The target is a DUF2093 domain-containing protein from Alphaproteobacteria.

Target sequence: MDNMSKPAIVEYGPGQFKIVSQGSYVLCAVTGQRIALERLKYWSVEHQEAYATLDAVHQRHDKPLNSGD

Starting nanobody, numbered sequentially along the chain: QVQLVESGGGLVQAGDSLRLACAASGITSSVSLYGWFRQAPGKEREYIARILSKSGRAYYADSVKGRYTISRDNAKNTAYLQMNSLKPEDTANYYCAASTSKVYIAGQDPYDYWGQGTQVTVSS

All structures and outcomes here are computed predictions rather than measurements, and real binding may differ.

## Ala106Pro

Q: Were the binder to carry Ala106Pro, how would it fare against the starting design?

A: It would likely bind worse. Ala106, in the binder's CDR3 loop, touches target Lys41 and Trp43 and forms a backbone hydrogen bond with Lys41. The mutant cannot be placed reliably on the target. Proline has no backbone NH and restricts the chain's shape, which probably disrupts this pairing.

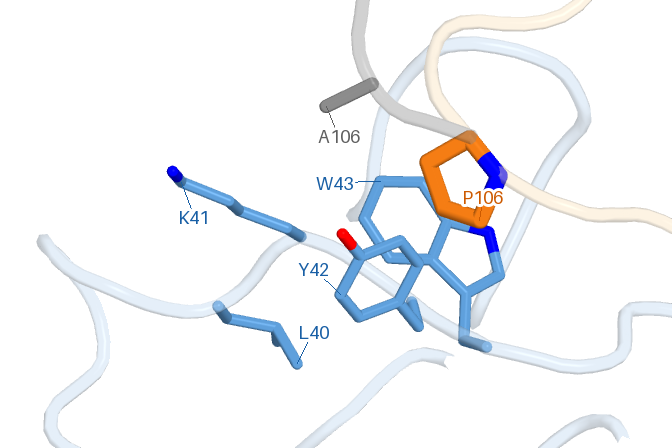
Ala106Pro near target Leu40, Lys41, Tyr42 and Trp43, with the old side chain gray, the new one orange and target residues blue. Each close-up shows one of several predicted models, with close polar atoms joined by dashes; the text counts only contacts that most of the models share.

## Ile105Val

Q: Is Ile105Val a good or bad idea for binding?

A: A good idea: predicted affinity rises, and this becomes the running best. In CDR3, Ile105 touches target Lys41, Tyr42 and Leu65. The shorter valine keeps the first two, and the binder shifts its position. That resettling may help, but the contacts alone do not explain the gain.

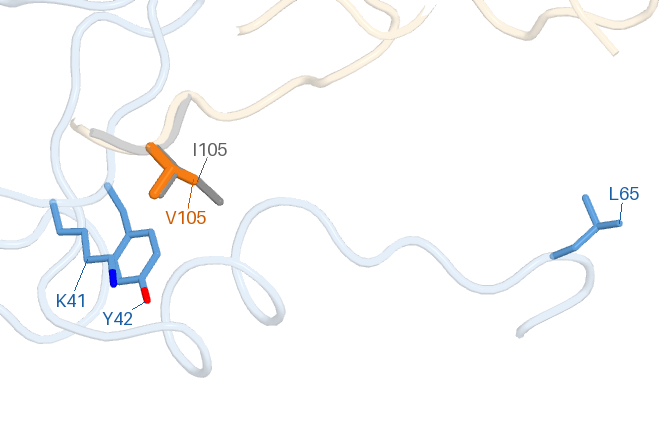
Ile105Val beside target Lys41, Tyr42 and Leu65.

## Lys54Arg+Val105Tyr

Q: True or false: Lys54Arg+Val105Tyr weakens binding.

A: True, as modelled. In CDR2, arginine preserves lysine's salt bridge to target Glu46. Tyr105 keeps target Tyr42 but loses Lys41, as does the binder's Ala106, while contact with target Pro14 passes from binder Tyr59 to Pro110. The bulky ring may fit poorly, though neither mutation is tested alone.

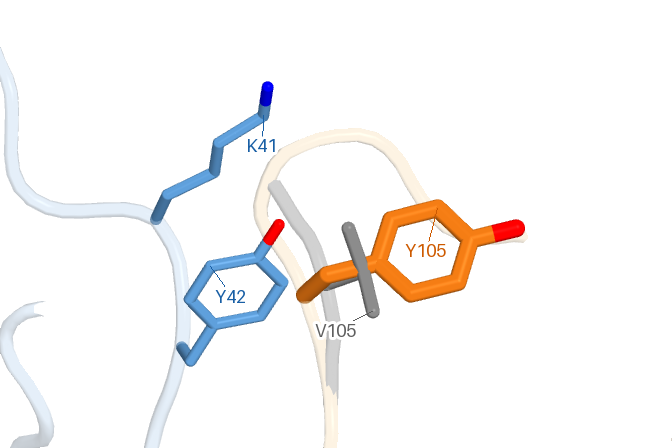
Val105Tyr beside target Lys41 and Tyr42.

## Arg50Ile+Leu52Phe

Q: How would Arg50Ile+Leu52Phe compare with the running best?

A: It would likely bind far worse. Both original CDR2 residues lie against target Pro14, and Leu52 also meets Val45. The mutant has no dependable binding position. Losing arginine's reach, crowding the site with a ring, or both could be responsible.

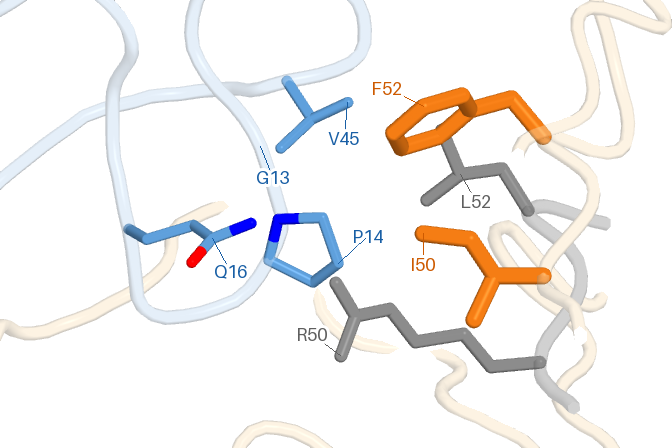
Arg50Ile+Leu52Phe near target Gly13, Pro14, Gln16 and Val45.

## Lys54Asn+Val103Asn

Q: Lys54Asn+Val103Asn: good idea or bad?

A: Bad, with a large predicted drop and no clear placement on the target. Asn54 lacks the charge that pairs with target Glu46. In CDR3, Asn103 puts a polar amide where valine nestles against target Tyr51, Val57 and His61. Either change could be costly.

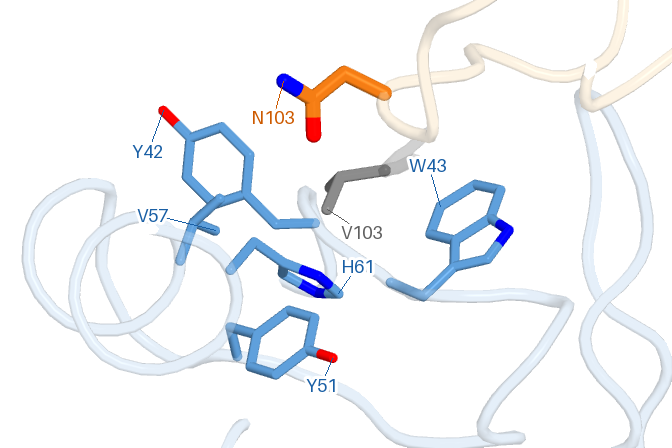
Val103Asn, laid onto the earlier design's pose, near target Tyr42, Trp43, Tyr51, Val57 and His61.

## Ser101Lys

Q: True or false: Ser101Lys makes a weaker binder.

A: False. It is predicted to be far stronger and becomes the running best. Neither residue at this CDR3 position holds a lasting contact with the target. However, binder Pro110 now rests on target Pro14 and Gly15, while binder Tyr59 leaves Pro14. The benefit may be indirect, through the loop's shape.

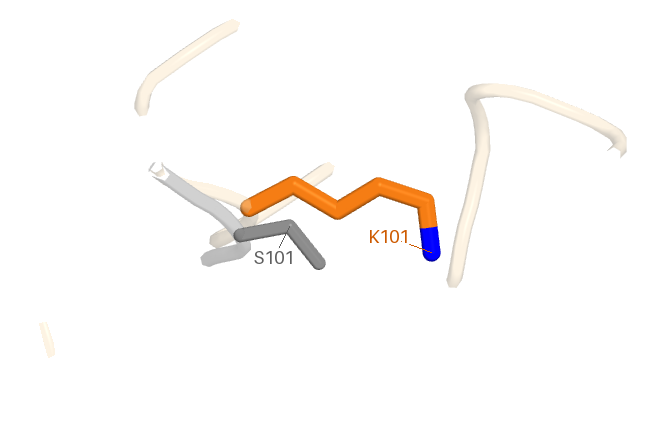
Ser101Lys, with no target residue close enough to draw.

## Tyr104Phe

Q: Were the binder to carry Tyr104Phe, how would it fare?

A: Likely worse than the running best. Both CDR3 rings touch target Pro14, Trp43 and Val45, and the backbone hydrogen bond to Trp43 survives. Yet binder Pro110 loses Pro14 and Tyr59 regains it. Tyrosine's hydroxyl may help hold the loop in its favored arrangement.

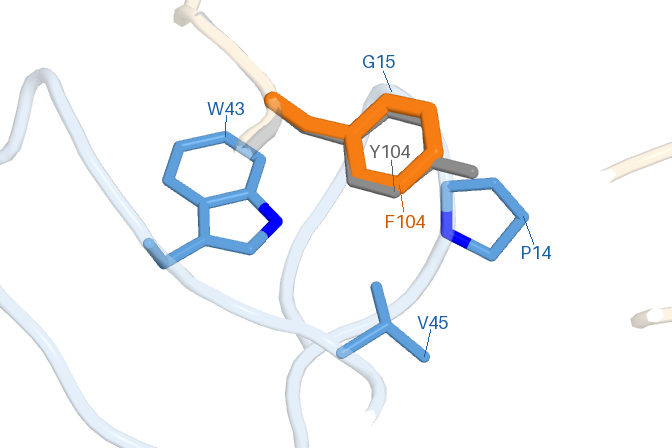
Tyr104Phe among target Pro14, Gly15, Trp43 and Val45.

## Ser30Arg+Ser32Thr

Q: Is Ser30Arg+Ser32Thr a good or bad idea?

A: Good: predicted binding improves, and both mutations join the running best. Neither CDR1 serine engages the target consistently. Arg30 now forms a salt bridge with target Glu46, which Thr32 only grazes. The charge pair is a plausible cause, although the two mutations are not separated.

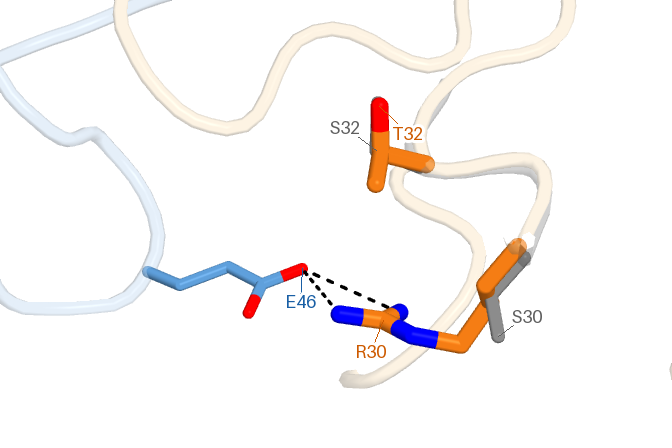
Ser30Arg+Ser32Thr beside target Glu46.

## Arg57Lys

Q: True or false: Arg57Lys weakens binding.

A: False; predicted binding hardly moves, and the running best keeps arginine. Both residues at this CDR2 position form a salt bridge with target Glu11, so the swap leaves the chemistry much the same.

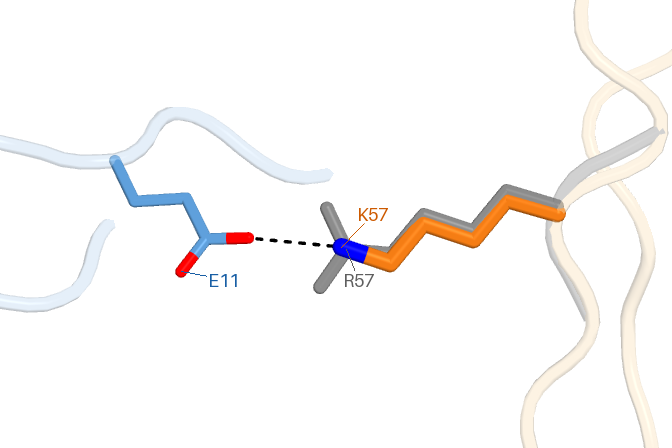
Arg57Lys beside target Glu11.

## Tyr104Ser

Q: How would Tyr104Ser fare against the running best?

A: It would likely bind far worse. Serine keeps the contact and backbone hydrogen bond with target Trp43, but no longer reaches Pro14 or Val45. Given the smaller loss with phenylalanine, this suggests that the ring's coverage of those nonpolar residues matters greatly.

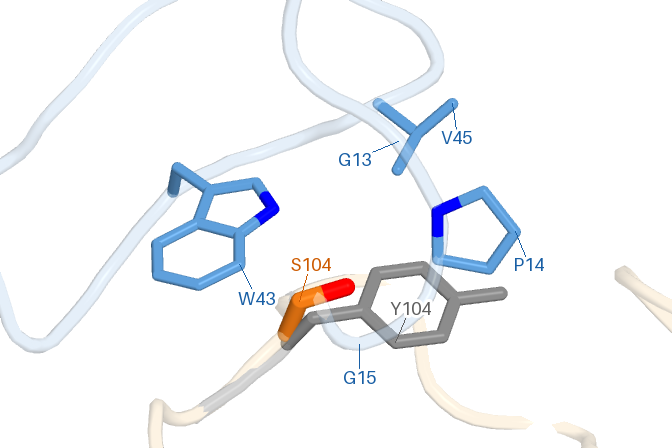
Tyr104Ser near target Gly13, Pro14, Gly15, Trp43 and Val45.

## Tyr59Leu

Q: Tyr59Leu: good idea or bad?

A: Good, since predicted affinity rises, and it becomes the running best. By now Tyr59 in CDR2 has no regular contact with the target, and leucine adds none. Binder Arg50 even loses a hydrogen bond to the backbone of target Pro14. The contacts leave this gain unexplained.

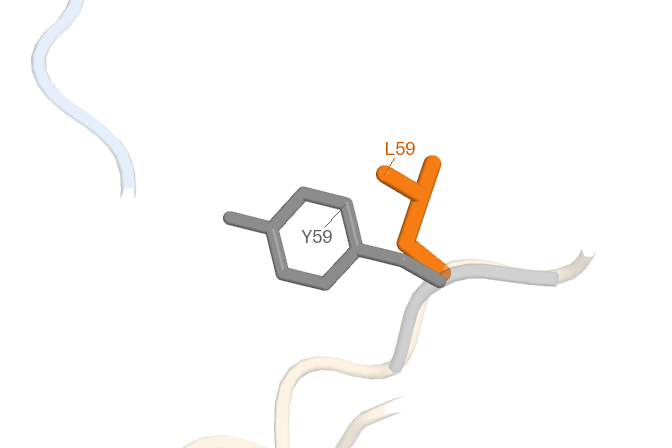
Tyr59Leu, with no target residue close enough to draw.

## Pro110Arg

Q: True or false: Pro110Arg makes a weaker binder.

A: True, and the predicted loss is large. Pro110 in CDR3 lies against target Pro14 and Gly15. Arginine still touches Pro14 and adds a hydrogen bond to its backbone, but gives up Gly15. Proline's compact, rigid ring probably offers more here than the new bond does.

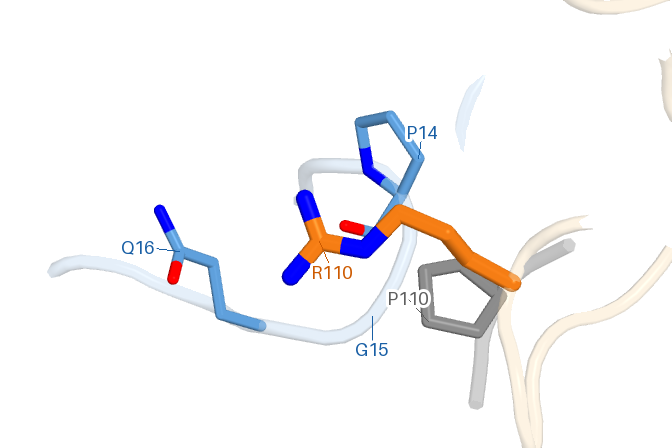
Pro110Arg beside target Pro14, Gly15 and Gln16.

## Arg57Asn

Q: Were the binder to carry Arg57Asn, how would it compare?

A: It would likely bind on par with the running best, which stays unchanged. Arg57 now only brushes target Glu11, and asparagine makes no persistent contact. The earlier salt bridge appears dispensable in this design.

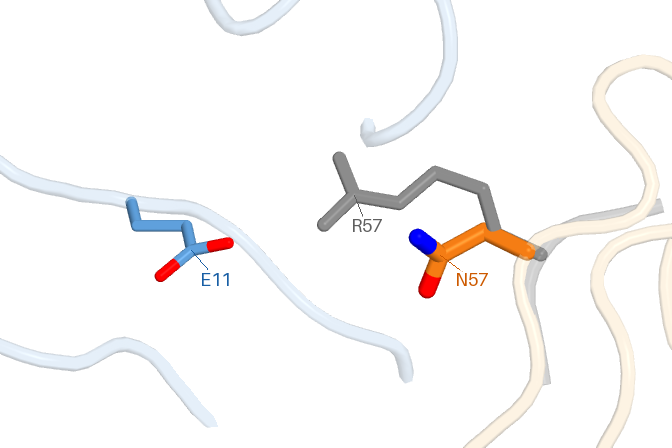
Arg57Asn near target Glu11.

## Val105Ile

Q: Is Val105Ile a good or bad idea?

A: Neither: predicted binding holds steady, and valine stays. Both side chains touch target Lys41 and Tyr42, and isoleucine does not recover its original contact with Leu65. Valine's earlier advantage seems to depend on the rest of the design.

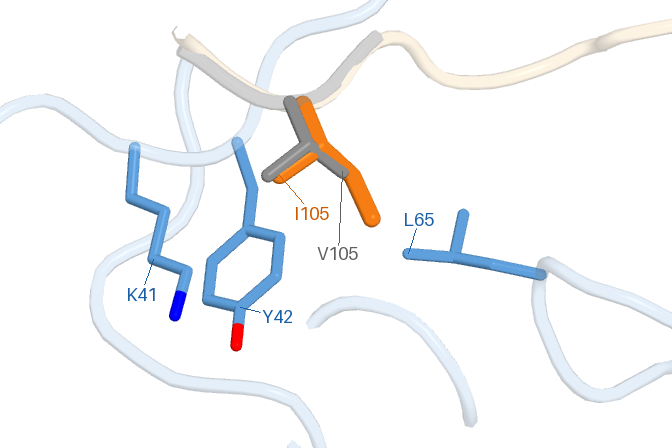
Val105Ile near target Lys41, Tyr42 and Leu65.

## Leu33His+Val103Pro

Q: True or false: Leu33His+Val103Pro weakens binding.

A: True, greatly so in the prediction, which finds no trustworthy placement. His33 brings a polar ring to CDR1 where leucine meets target Pro14. Pro103 replaces the valine against target Tyr51, Val57 and His61 and may distort CDR3. Their effects cannot be told apart.

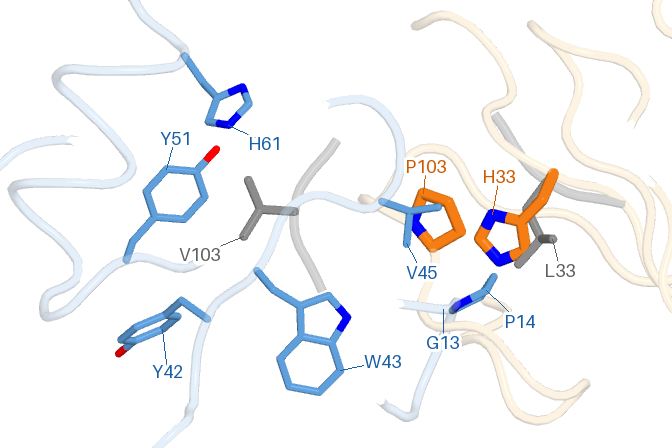
Leu33His+Val103Pro, laid onto the earlier design's pose, near target Gly13, Pro14, Tyr42, Trp43, Val45, Tyr51 and His61.

## Leu33Phe

Q: How would Leu33Phe fare against the running best?

A: It would likely bind far worse. Phenylalanine still touches target Pro14, but binder Leu52 loses its own contact with that residue. The larger ring probably crowds a space that several binder side chains share.

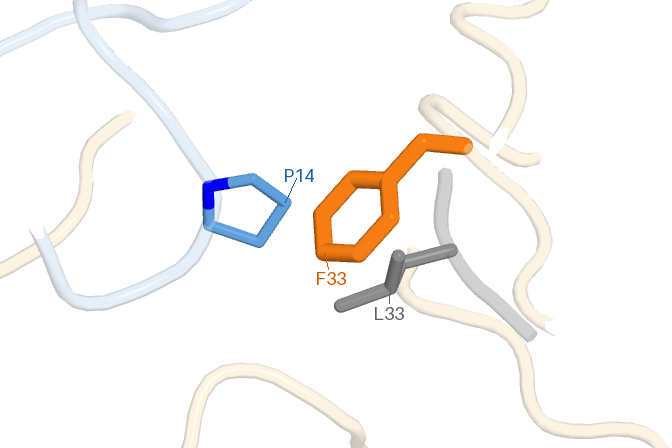
Leu33Phe beside target Pro14.

## What this target wants

The best design overall carries Ser30Arg+Ser32Thr+Tyr59Leu+Ser101Lys+Ile105Val. It is predicted to bind far better than the start, with a confidently modelled interface.

Final sequence: QVQLVESGGGLVQAGDSLRLACAASGITSRVTLYGWFRQAPGKEREYIARILSKSGRALYADSVKGRYTISRDNAKNTAYLQMNSLKPEDTANYYCAASTKKVYVAGQDPYDYWGQGTQVTVSS

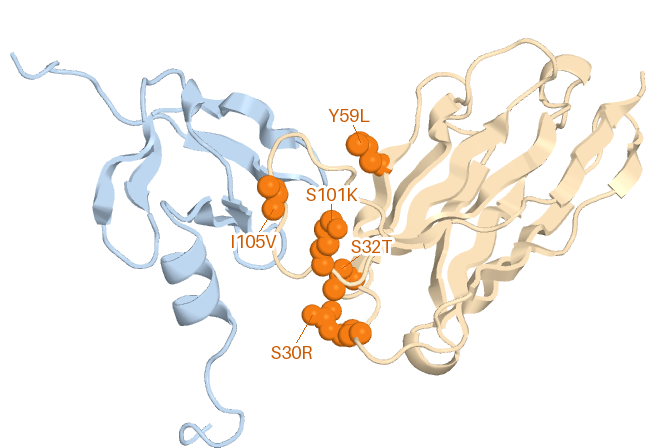
The final complex, with the target pale blue, the binder pale orange and side chains that differ from the start as orange spheres.

The predictions favor a close, largely nonpolar fit around target Pro14, made by binder Leu33, Leu52, Tyr104 and Pro110. Position 104 does best with tyrosine, which also covers target Trp43 and Val45.

They also favor a CDR3 whose backbone pairs with target Trp43 and Lys41 through binder Tyr104 and Ala106. Alongside, valine or isoleucine at 105 suits target Lys41 and Tyr42. Val103 sits against target Tyr51, Val57 and His61 and seems worth keeping, though it is only ever changed alongside another residue.

Near target Glu46, the favored design has positive side chains, with Arg30 forming the salt bridge and Lys54 in contact, whereas a charge at binder position 57 appears optional. Lys101 and Leu59 are favored without directly engaging the target.

The changes to avoid, according to the predictions, are a bulky ring at binder position 33, loss of the ring or hydroxyl at 104, proline at 106, and arginine in place of Pro110.